Student: Which surface does this antibody Fv cover on its target, a helix-turn-helix type 11 domain-containing protein from Marinifilum?

The target sequence is: MNYEEFLKRMIYLKELIEKERTGTPEELANKLHISKSSVYRSINLLKNVGIPVDYSRAKGSYYLKKKKD

The starting design is: VH: QVQLVQSGAEVKKPGASVKVSCKASGYDFTFSVIHWVRQAPGQGLEWVGWIFPAFGFTFYAQKFRGRVTMTRDTSISTAYMELSRLRSDDTAVYYCARYYLTAEESYMDYWGRGTLVTVSS VL: QAVLTQPPSVSGAPGQRVTISCTGSSSNIGAGNDWHWYQQLPGTAPKLLIYGNNKRPSGVPDRFSGSKSGTSASLAITGLQAEDEADYYCQSKDNLSGSPVFGGGTQLTVL

Predicted complex (target, then binder):
């Protein structure tokens, strides 16, 4: 496995989420050149390490949830 | 802005272990690779390994596998390198360096000042 | 593992141009590899000097330049100054392992 390519993809994904530019899960899969299932696994990896990712239908993007305090 | 502050010099006997720390500030510590690179007195740079703090993924140079362990504590933005079964030829300055990694670019853009580890009887 | 070969030393007078070569072993270094250069002043940590073959980070003067050809890279320093006296290291990647590899270093002496 090429860990560097995986890390590049995860870094890019986090940047897209921060900028609210991921698009829908299918659009994101196309941007990342991976399957839709791999998109869901990638999002879950971010959640598992404490990054507060959610999806907004209104924005058509994944985004970071704001801290309420 | 970006800083990597390393722990102080250490003197160890052969057979002991040493744990060097590297505290990061000024950037997203969890999503940036940290490399460890050493330099024996009068010698060149030698890559030891890397850690990606978010997931705790590590990759070690073959020479150090079985003797090196890289860890991190994300709550204090600190990476660690532990080297066991020390011998005299492990005497070196140990650097941590941030690996700038994007889709397009990858290089070591910021370095700590180094930690001298001296192994002598 | 790839080996990156640099001359052990180079020298030049103030105002002159010097070049430092870095040649990769052919088995694990490809023509598509990127090359980076680090400057190490006496008693200090290495500092990024050139990245992506020929790019300068902010604060590095334009008298430092890099290039690549095949599996080799070159660092050029024009208008040589006393403060350029340092060790210079090239770095690339071993394509089989993905590991970074450093050259052996070149000691630049300003005469």
């Amino acid at each position: 496995m090429n860990y560097e390519e995986f890390l590049k993809r995860m870094i890019y994904l986090k940047e897209l989420i921060e900028k609210e530019r991921t698009g829908t899960p299918e659009e994101l899969a196309n941007k990342l050149h991976i399957s839709k299932s791999s998109v869901y696994r990638s999002i879950n990896l971010l959640k598992n390490v404490g990054i507060p990712v959610d999806y907004s239908r209104a924005k058509g993007s994944y985004y970071l949830k704001k801290k309420k305090d | 802005q970006v800083q990597l502050v390393q722990s102080g010099a250490e003197v160890k006997k052969p057979g002991a272990s040493v744990k060097v720390s590297c505290k990061a500030s000024g950037y997203d510590f969890t999503f940036s690779v940290i490399h460890w690179v050493r330099q024996a007195p009068g010698q060149g740079l030698e890559w030891v390994g890397w850690i990606f703090p978010a997931f705790g993924f590590t990759f070690y140079a073959q020479k150090f596998r079985g003797r090196v362990t890289m860890t991190r504590d994300t709550s204090i933005s600190t990476a660690y390198m532990e080297l066991s079964r020390l011998r005299s030829d492990d005497t070196a300055v140990y650097y941590c360096a941030r690996y700038y990694l994007t889709a397009e670019e990858s290089y070591m853009d910021y370095w700590g000042r180094g930690t001298l580890v001296t192994v002598s009887s | 593992q790839a080996v990156l070969t640099q001359p052990p030393s180079v020298s030049g007078a103030p105002g002159q141009r010097v070049t430092i070569s870095c040649t990769g072993s052919s088995s694990n270094i490809g023509a598509g590899n990127d090359w980076h250069w680090y400057q190490q002043l006496p008693g200090t940590a290495p500092k990024l000097l050139i990245y992506g073959n020929n790019k300068r980070p902010s604060g590095v003067p334009d008298r430092f330049s890099g290039s690549k050809s095949g599996t080799s890279a070159s660092l050029a320093i024009t208008g040589l100054q006393a403060e350029d006296e340092a060790d210079y290291y090239c770095q690339s990647k071993d394509n089989l392992s993905g590991s970074p590899v450093f050259g052996g270093g070149t000691q630049l002496t300003v005469l």

Tutor: It covers a mostly helical face, where target F6, L7, M10, I11, L45, L46, V49 and I51 form a hydrophobic patch bordered by the charged E4, K8 and K14. Numbering is sequential along each chain, with binder positions marked heavy or light. Every structure here, and every gain, loss or lack of change, is a computational estimate rather than a measurement.

Student: What does F to L at heavy position 57 do?

Tutor: It is predicted to be advantageous. The ring lies against target F6, whereas leucine meets Y3 and L7 and may fit this spot better. Although heavy F55 loses touch with target L45, this mutant becomes the best design so far, the basis for further substitutions.

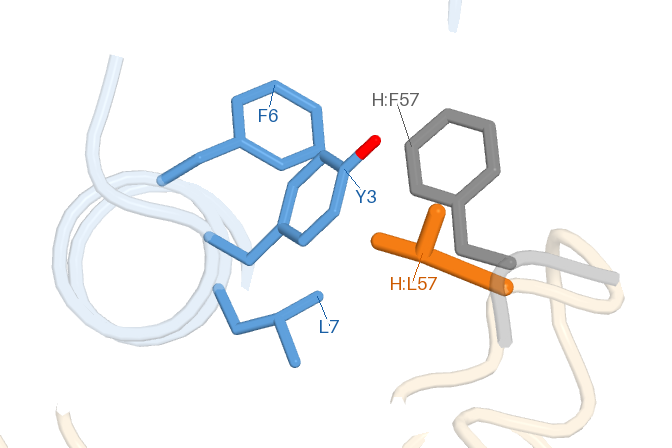
F to L at heavy position 57 beside target Y3, F6 and L7, with the old side chain gray, the new one orange and target residues blue. Here and below, any dashes link polar atoms that lie close in one sampled model; the text goes by what most predictions agree on, which may be fewer bonds.

Student: And V to I at heavy position 33?

Tutor: The predicted effect is negative, so valine stays. Valine only grazes target L7, while in the mutant both isoleucine and heavy F55 rest against it. The added packing does not explain the loss.

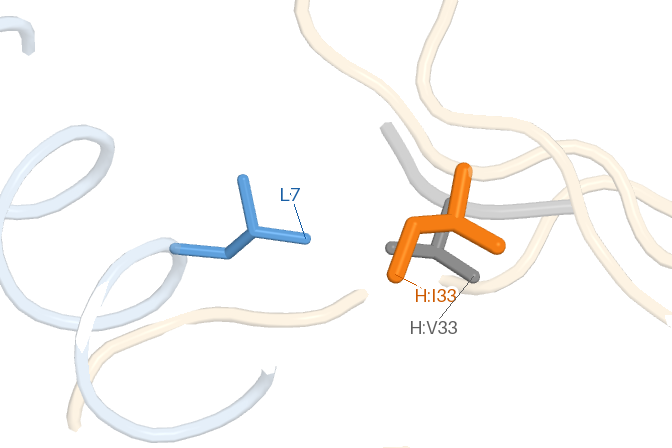
V to I at heavy position 33, with target L7.

Student: What about L to H at heavy position 101?

Tutor: It is predicted to be severely damaging. Leucine nestles against target E4, K8 and I11, but histidine cannot be placed reliably. A polar ring probably suits I11 and the carbon stems of the charged residues poorly.

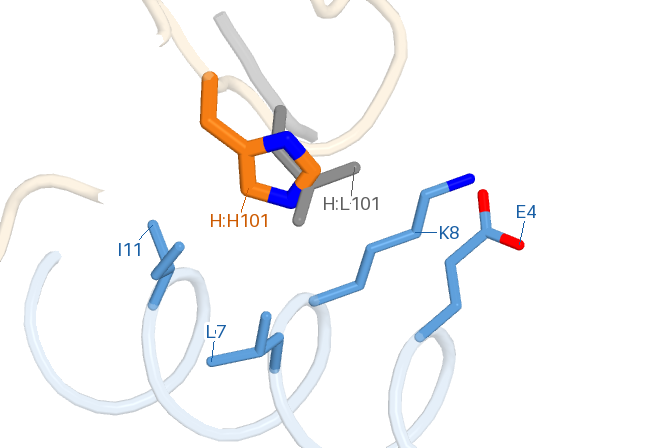
L to H at heavy position 101, with target E4, L7, K8 and I11.

Student: How does K to R at light position 93 fare?

Tutor: The modelled interaction gets much weaker. Lysine forms a salt bridge with target E4, close to the like charge of K8. Arginine keeps the bridge and adds packing against E4, so the contacts leave the drop unexplained.

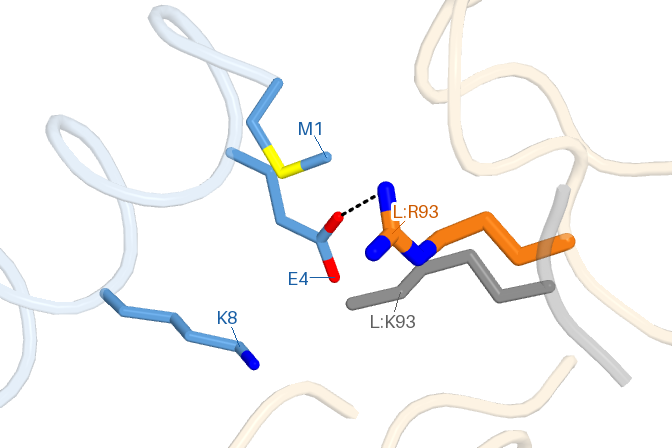
K to R at light position 93, with target M1, E4 and K8.

Student: And F to V at heavy position 31?

Tutor: That is predicted to destabilize the complex greatly. Phenylalanine spans target M10, I11, K14, L46 and I51. The mutant's arrangement is uncertain, but valine is presumably too short to bridge these helices.

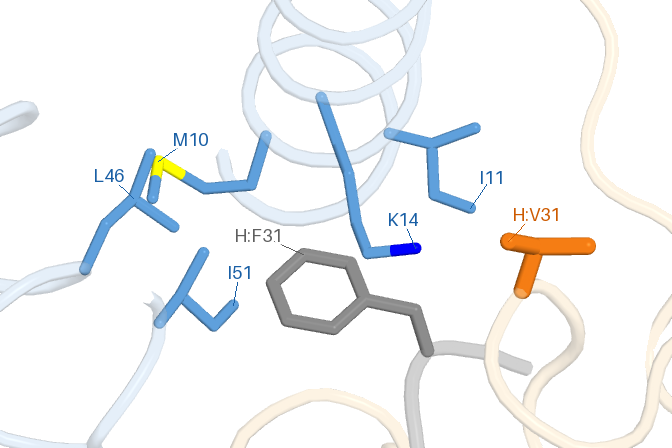
F to V at heavy position 31, with target M10, I11, K14, L46 and I51.

Student: What happens with Y to N at heavy position 99?

Tutor: The predicted effect is strongly negative. Tyrosine hydrogen-bonds to target E4. Asparagine can donate such bonds too but may lack the reach, though there is no dependable structure to confirm that.

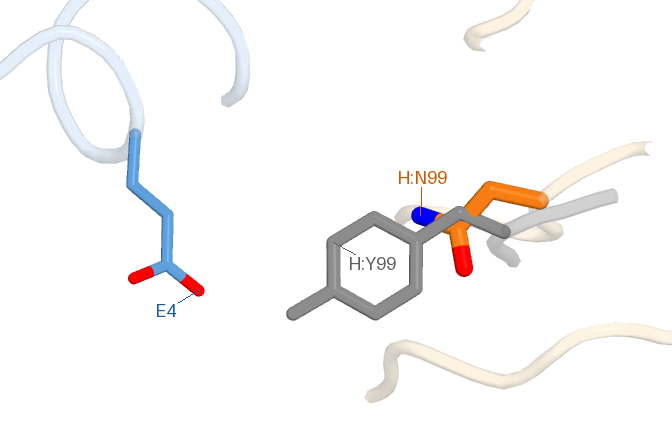
Y to N at heavy position 99, with target E4.

Student: Suppose L to Y at heavy position 57 comes with L to I at heavy position 101?

Tutor: The pair is predicted to be damaging, and both leucines stay. Heavy 57 trades target Y3 and L7 for F6, while heavy 101 trades E4 for L7, keeping K8 and I11. Heavy V33 also gains packing with target L7, and heavy S106 a hydrogen bond to E4. Neither substitution can be blamed alone.

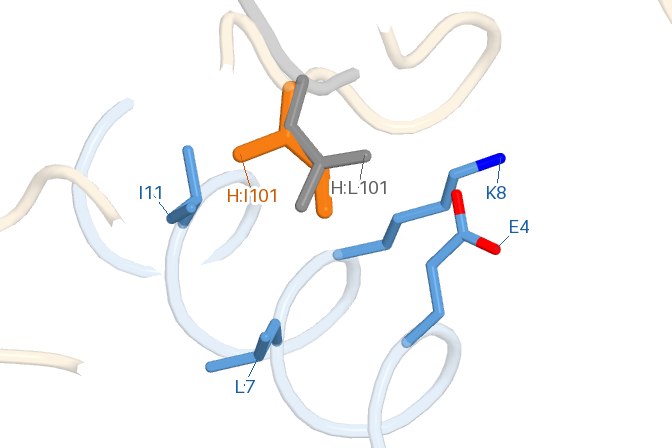
L to I at heavy position 101, with target E4, L7, K8 and I11.

Student: What about L to I at heavy position 57?

Tutor: The modelled interaction gets weaker. Isoleucine keeps target Y3 but exchanges L7 for F6. Heavy F55 regains target L45, and heavy D28 is no longer near the like charge of target E18, so the contacts offer no clear reason.

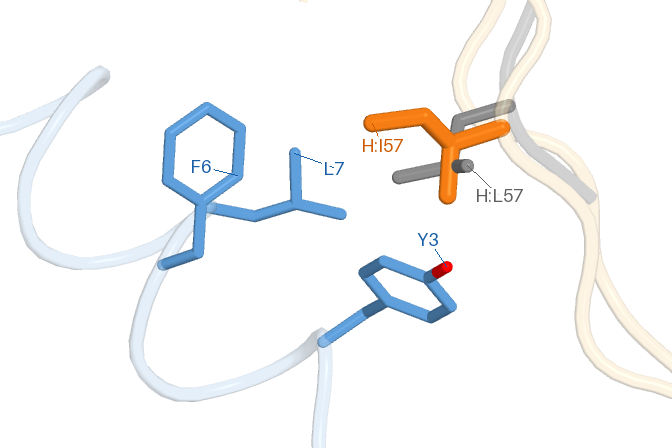
L to I at heavy position 57, with target Y3, F6 and L7.

Student: And A to I at heavy position 103, with P to Q at light position 100?

Tutor: Together they are predicted to stabilize the complex, and both carry forward. Alanine hardly reaches target K8, whereas isoleucine lies against K8 and Y12. Glutamine brushes target E4, where proline has no lasting contact. Heavy F55 and heavy Y99 also gain packing with target L7 and E4, respectively. The larger hydrophobic side chain plausibly helps, but the credit belongs to the pair.

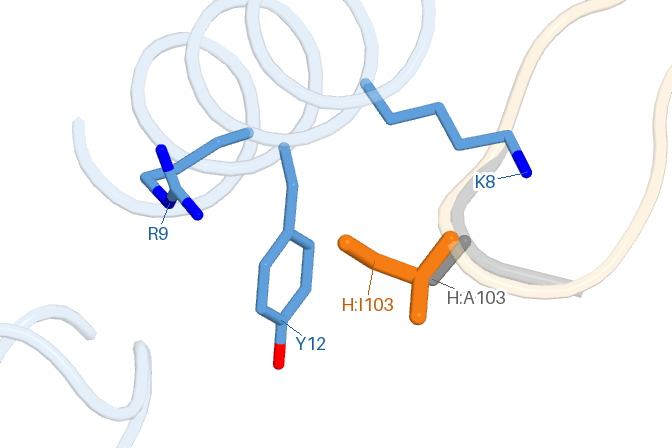
A to I at heavy position 103, with target K8, R9 and Y12.

Student: What does I to Y at heavy position 103 do?

Tutor: It is predicted to be tolerated, with no clear change, so isoleucine stays. Tyrosine adds target R9 to K8 and Y12, perhaps offset by heavy F55 and heavy Y99 losing their new packing.

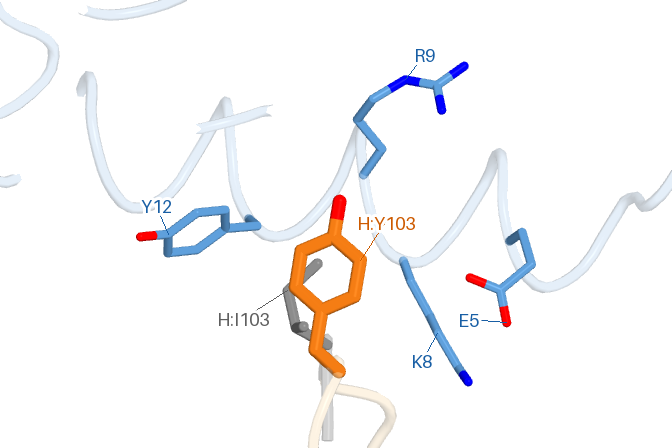
I to Y at heavy position 103, with target E5, K8, R9 and Y12.

Student: How about Y to M at heavy position 99, with S to D at light position 97?

Tutor: The predicted effect is negative. Methionine gives up tyrosine's hydrogen bond and packing with target E4, and heavy L101 loses E4 too. Light 97 has no persistent target contact either way. Weaker engagement of E4 is a likely cause, though the aspartate could contribute.

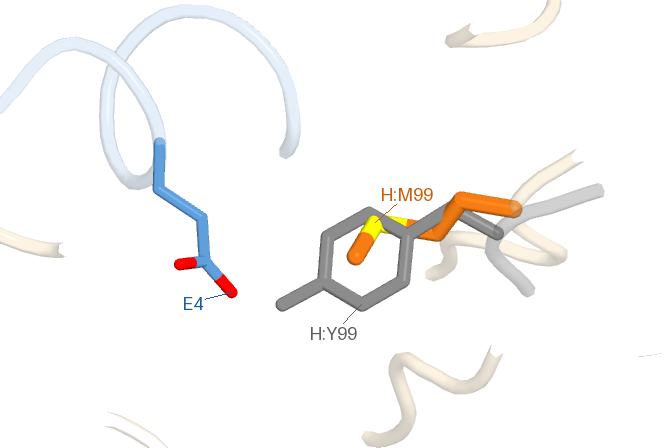
Y to M at heavy position 99, with target E4.

Student: And W to Y at heavy position 50?

Tutor: The modelled interaction gets much stronger, making this the best design so far. Tryptophan leans on target Y3 and L7, whereas tyrosine hydrogen-bonds to N2 and the backbone of Y3. Heavy L57 gains target F6, heavy F59 gains N2, and heavy F55 swaps L7 for L45. A smaller ring bearing a hydroxyl seems to suit the polar groups near the target's N-terminus.

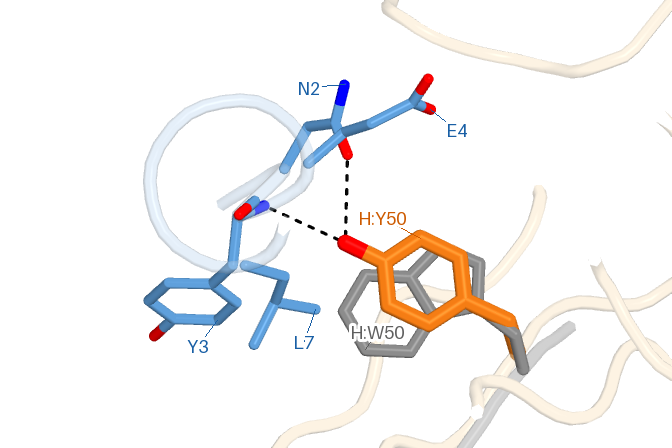
W to Y at heavy position 50, with target N2, Y3, E4 and L7.

Student: What happens with Y to A at heavy position 99?

Tutor: It is predicted to be highly damaging. No trustworthy arrangement emerges for the mutant, but a methyl group cannot supply tyrosine's hydrogen bond to target E4 and probably leaves a gap.

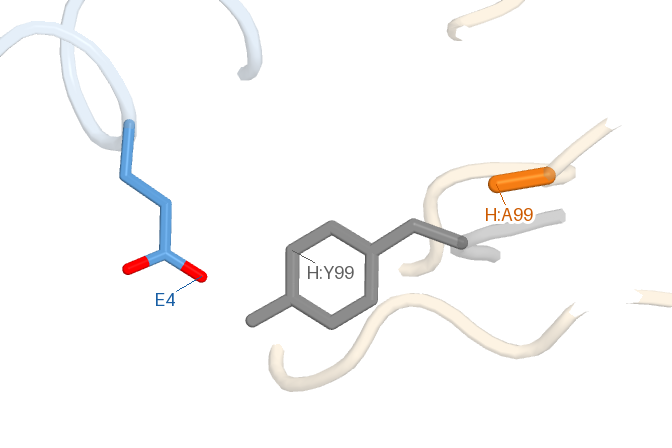
Y to A at heavy position 99, with target E4.

Student: And L to P at heavy position 57?

Tutor: This is predicted to destabilize the complex. Leucine now touches target Y3 and F6, while proline keeps only Y3. Its shorter reach or constrained backbone may be responsible.

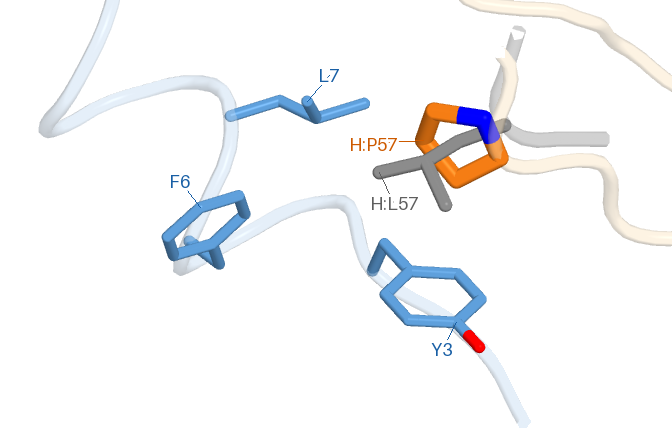
L to P at heavy position 57, with target Y3, F6 and L7.

Student: How does F to Q at heavy position 59 fare?

Tutor: The modelled interaction gets weaker. Phenylalanine covers target M1 and N2, but glutamine holds no regular contact. Heavy L57 gains target L7, yet heavy F55 loses L45 and heavy Y50 loses its hydrogen bonds. The ring may help position the target's N-terminus for those bonds.

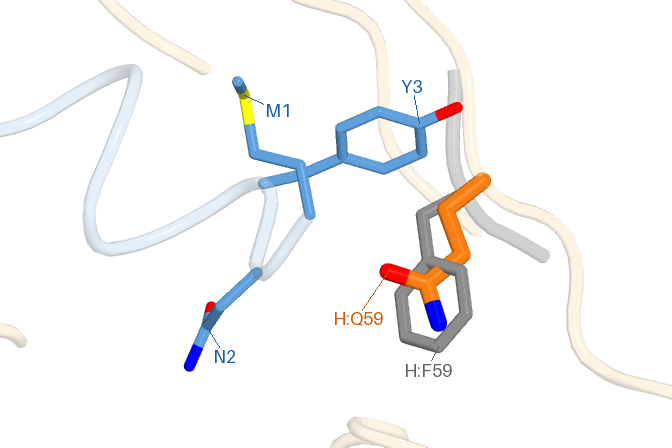
F to Q at heavy position 59, with target M1, N2 and Y3.

Student: What about L to F at heavy position 57, with G to E at light position 98?

Tutor: The combination is predicted to be damaging. Phenylalanine keeps target Y3 but drops F6. Glutamate presses against and hydrogen-bonds to target N2, which glycine only skims. Heavy F59 gains target Y3, but heavy F31 loses M10 and heavy Y50 loses its hydrogen bonds. Glutamate might compete for N2, though the two effects cannot be separated.

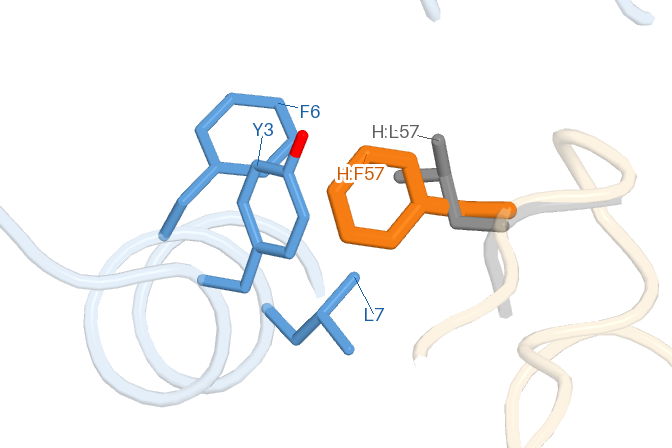
L to F at heavy position 57, with target Y3, F6 and L7.

Student: And L to I at heavy position 57, in the present background?

Tutor: Here it is predicted to be tolerated, with essentially no change, and leucine stays. Isoleucine adds target L7 to Y3 and F6. Its earlier predicted cost suggests that the effect depends on the surrounding residues.

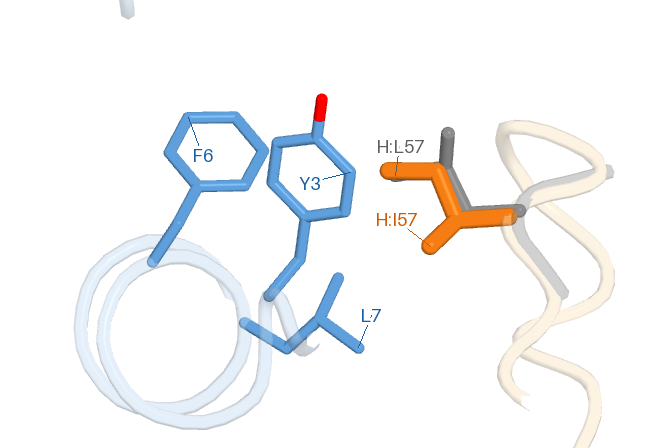
L to I at heavy position 57, with target Y3, F6 and L7.

Student: Which design ranks highest overall?

Tutor: The one combining W to Y at heavy position 50, F to L at heavy position 57, A to I at heavy position 103 and P to Q at light position 100. Its modelled interaction is much stronger than the starting design's, and its interface is predicted with confidence.

Its sequence is: VH: QVQLVQSGAEVKKPGASVKVSCKASGYDFTFSVIHWVRQAPGQGLEWVGYIFPAFGLTFYAQKFRGRVTMTRDTSISTAYMELSRLRSDDTAVYYCARYYLTIEESYMDYWGRGTLVTVSS VL: QAVLTQPPSVSGAPGQRVTISCTGSSSNIGAGNDWHWYQQLPGTAPKLLIYGNNKRPSGVPDRFSGSKSGTSASLAITGLQAEDEADYYCQSKDNLSGSQVFGGGTQLTVL

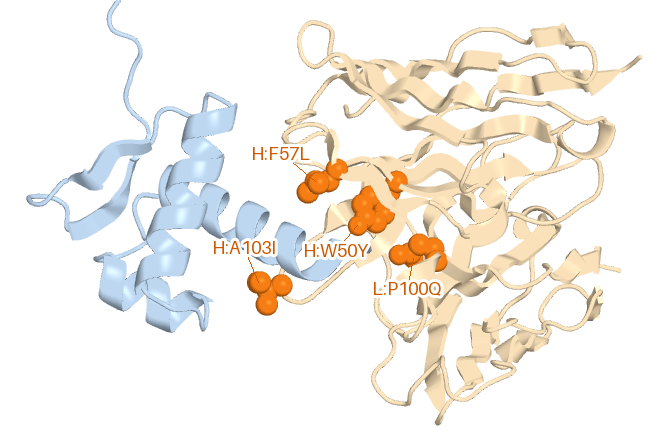
The whole final complex, with the target pale blue, the binder pale orange and side chains that differ from the start as orange spheres.

Student: So what does this target want from a binder?

Tutor: The predictions favor covering the hydrophobic patch with a large ring at heavy 31 and leucines at heavy 57 and 101, alongside heavy F52 and heavy F55, which are never varied. At target E4, they favor a long hydrogen-bond donor, heavy Y99, and a salt bridge from light K93. At the target's N-terminus, they favor the hydroxyl of heavy Y50 and the ring of heavy F59. Isoleucine or tyrosine at heavy 103 suits target K8 and Y12, at least alongside light Q100.

They disfavor shrinking heavy 31 or 99, histidine at heavy 101, glutamine at heavy 59 and proline at heavy 57. Even conservative substitutions that add contact, such as isoleucine at heavy 33 or arginine at light 93, can weaken the modelled interaction.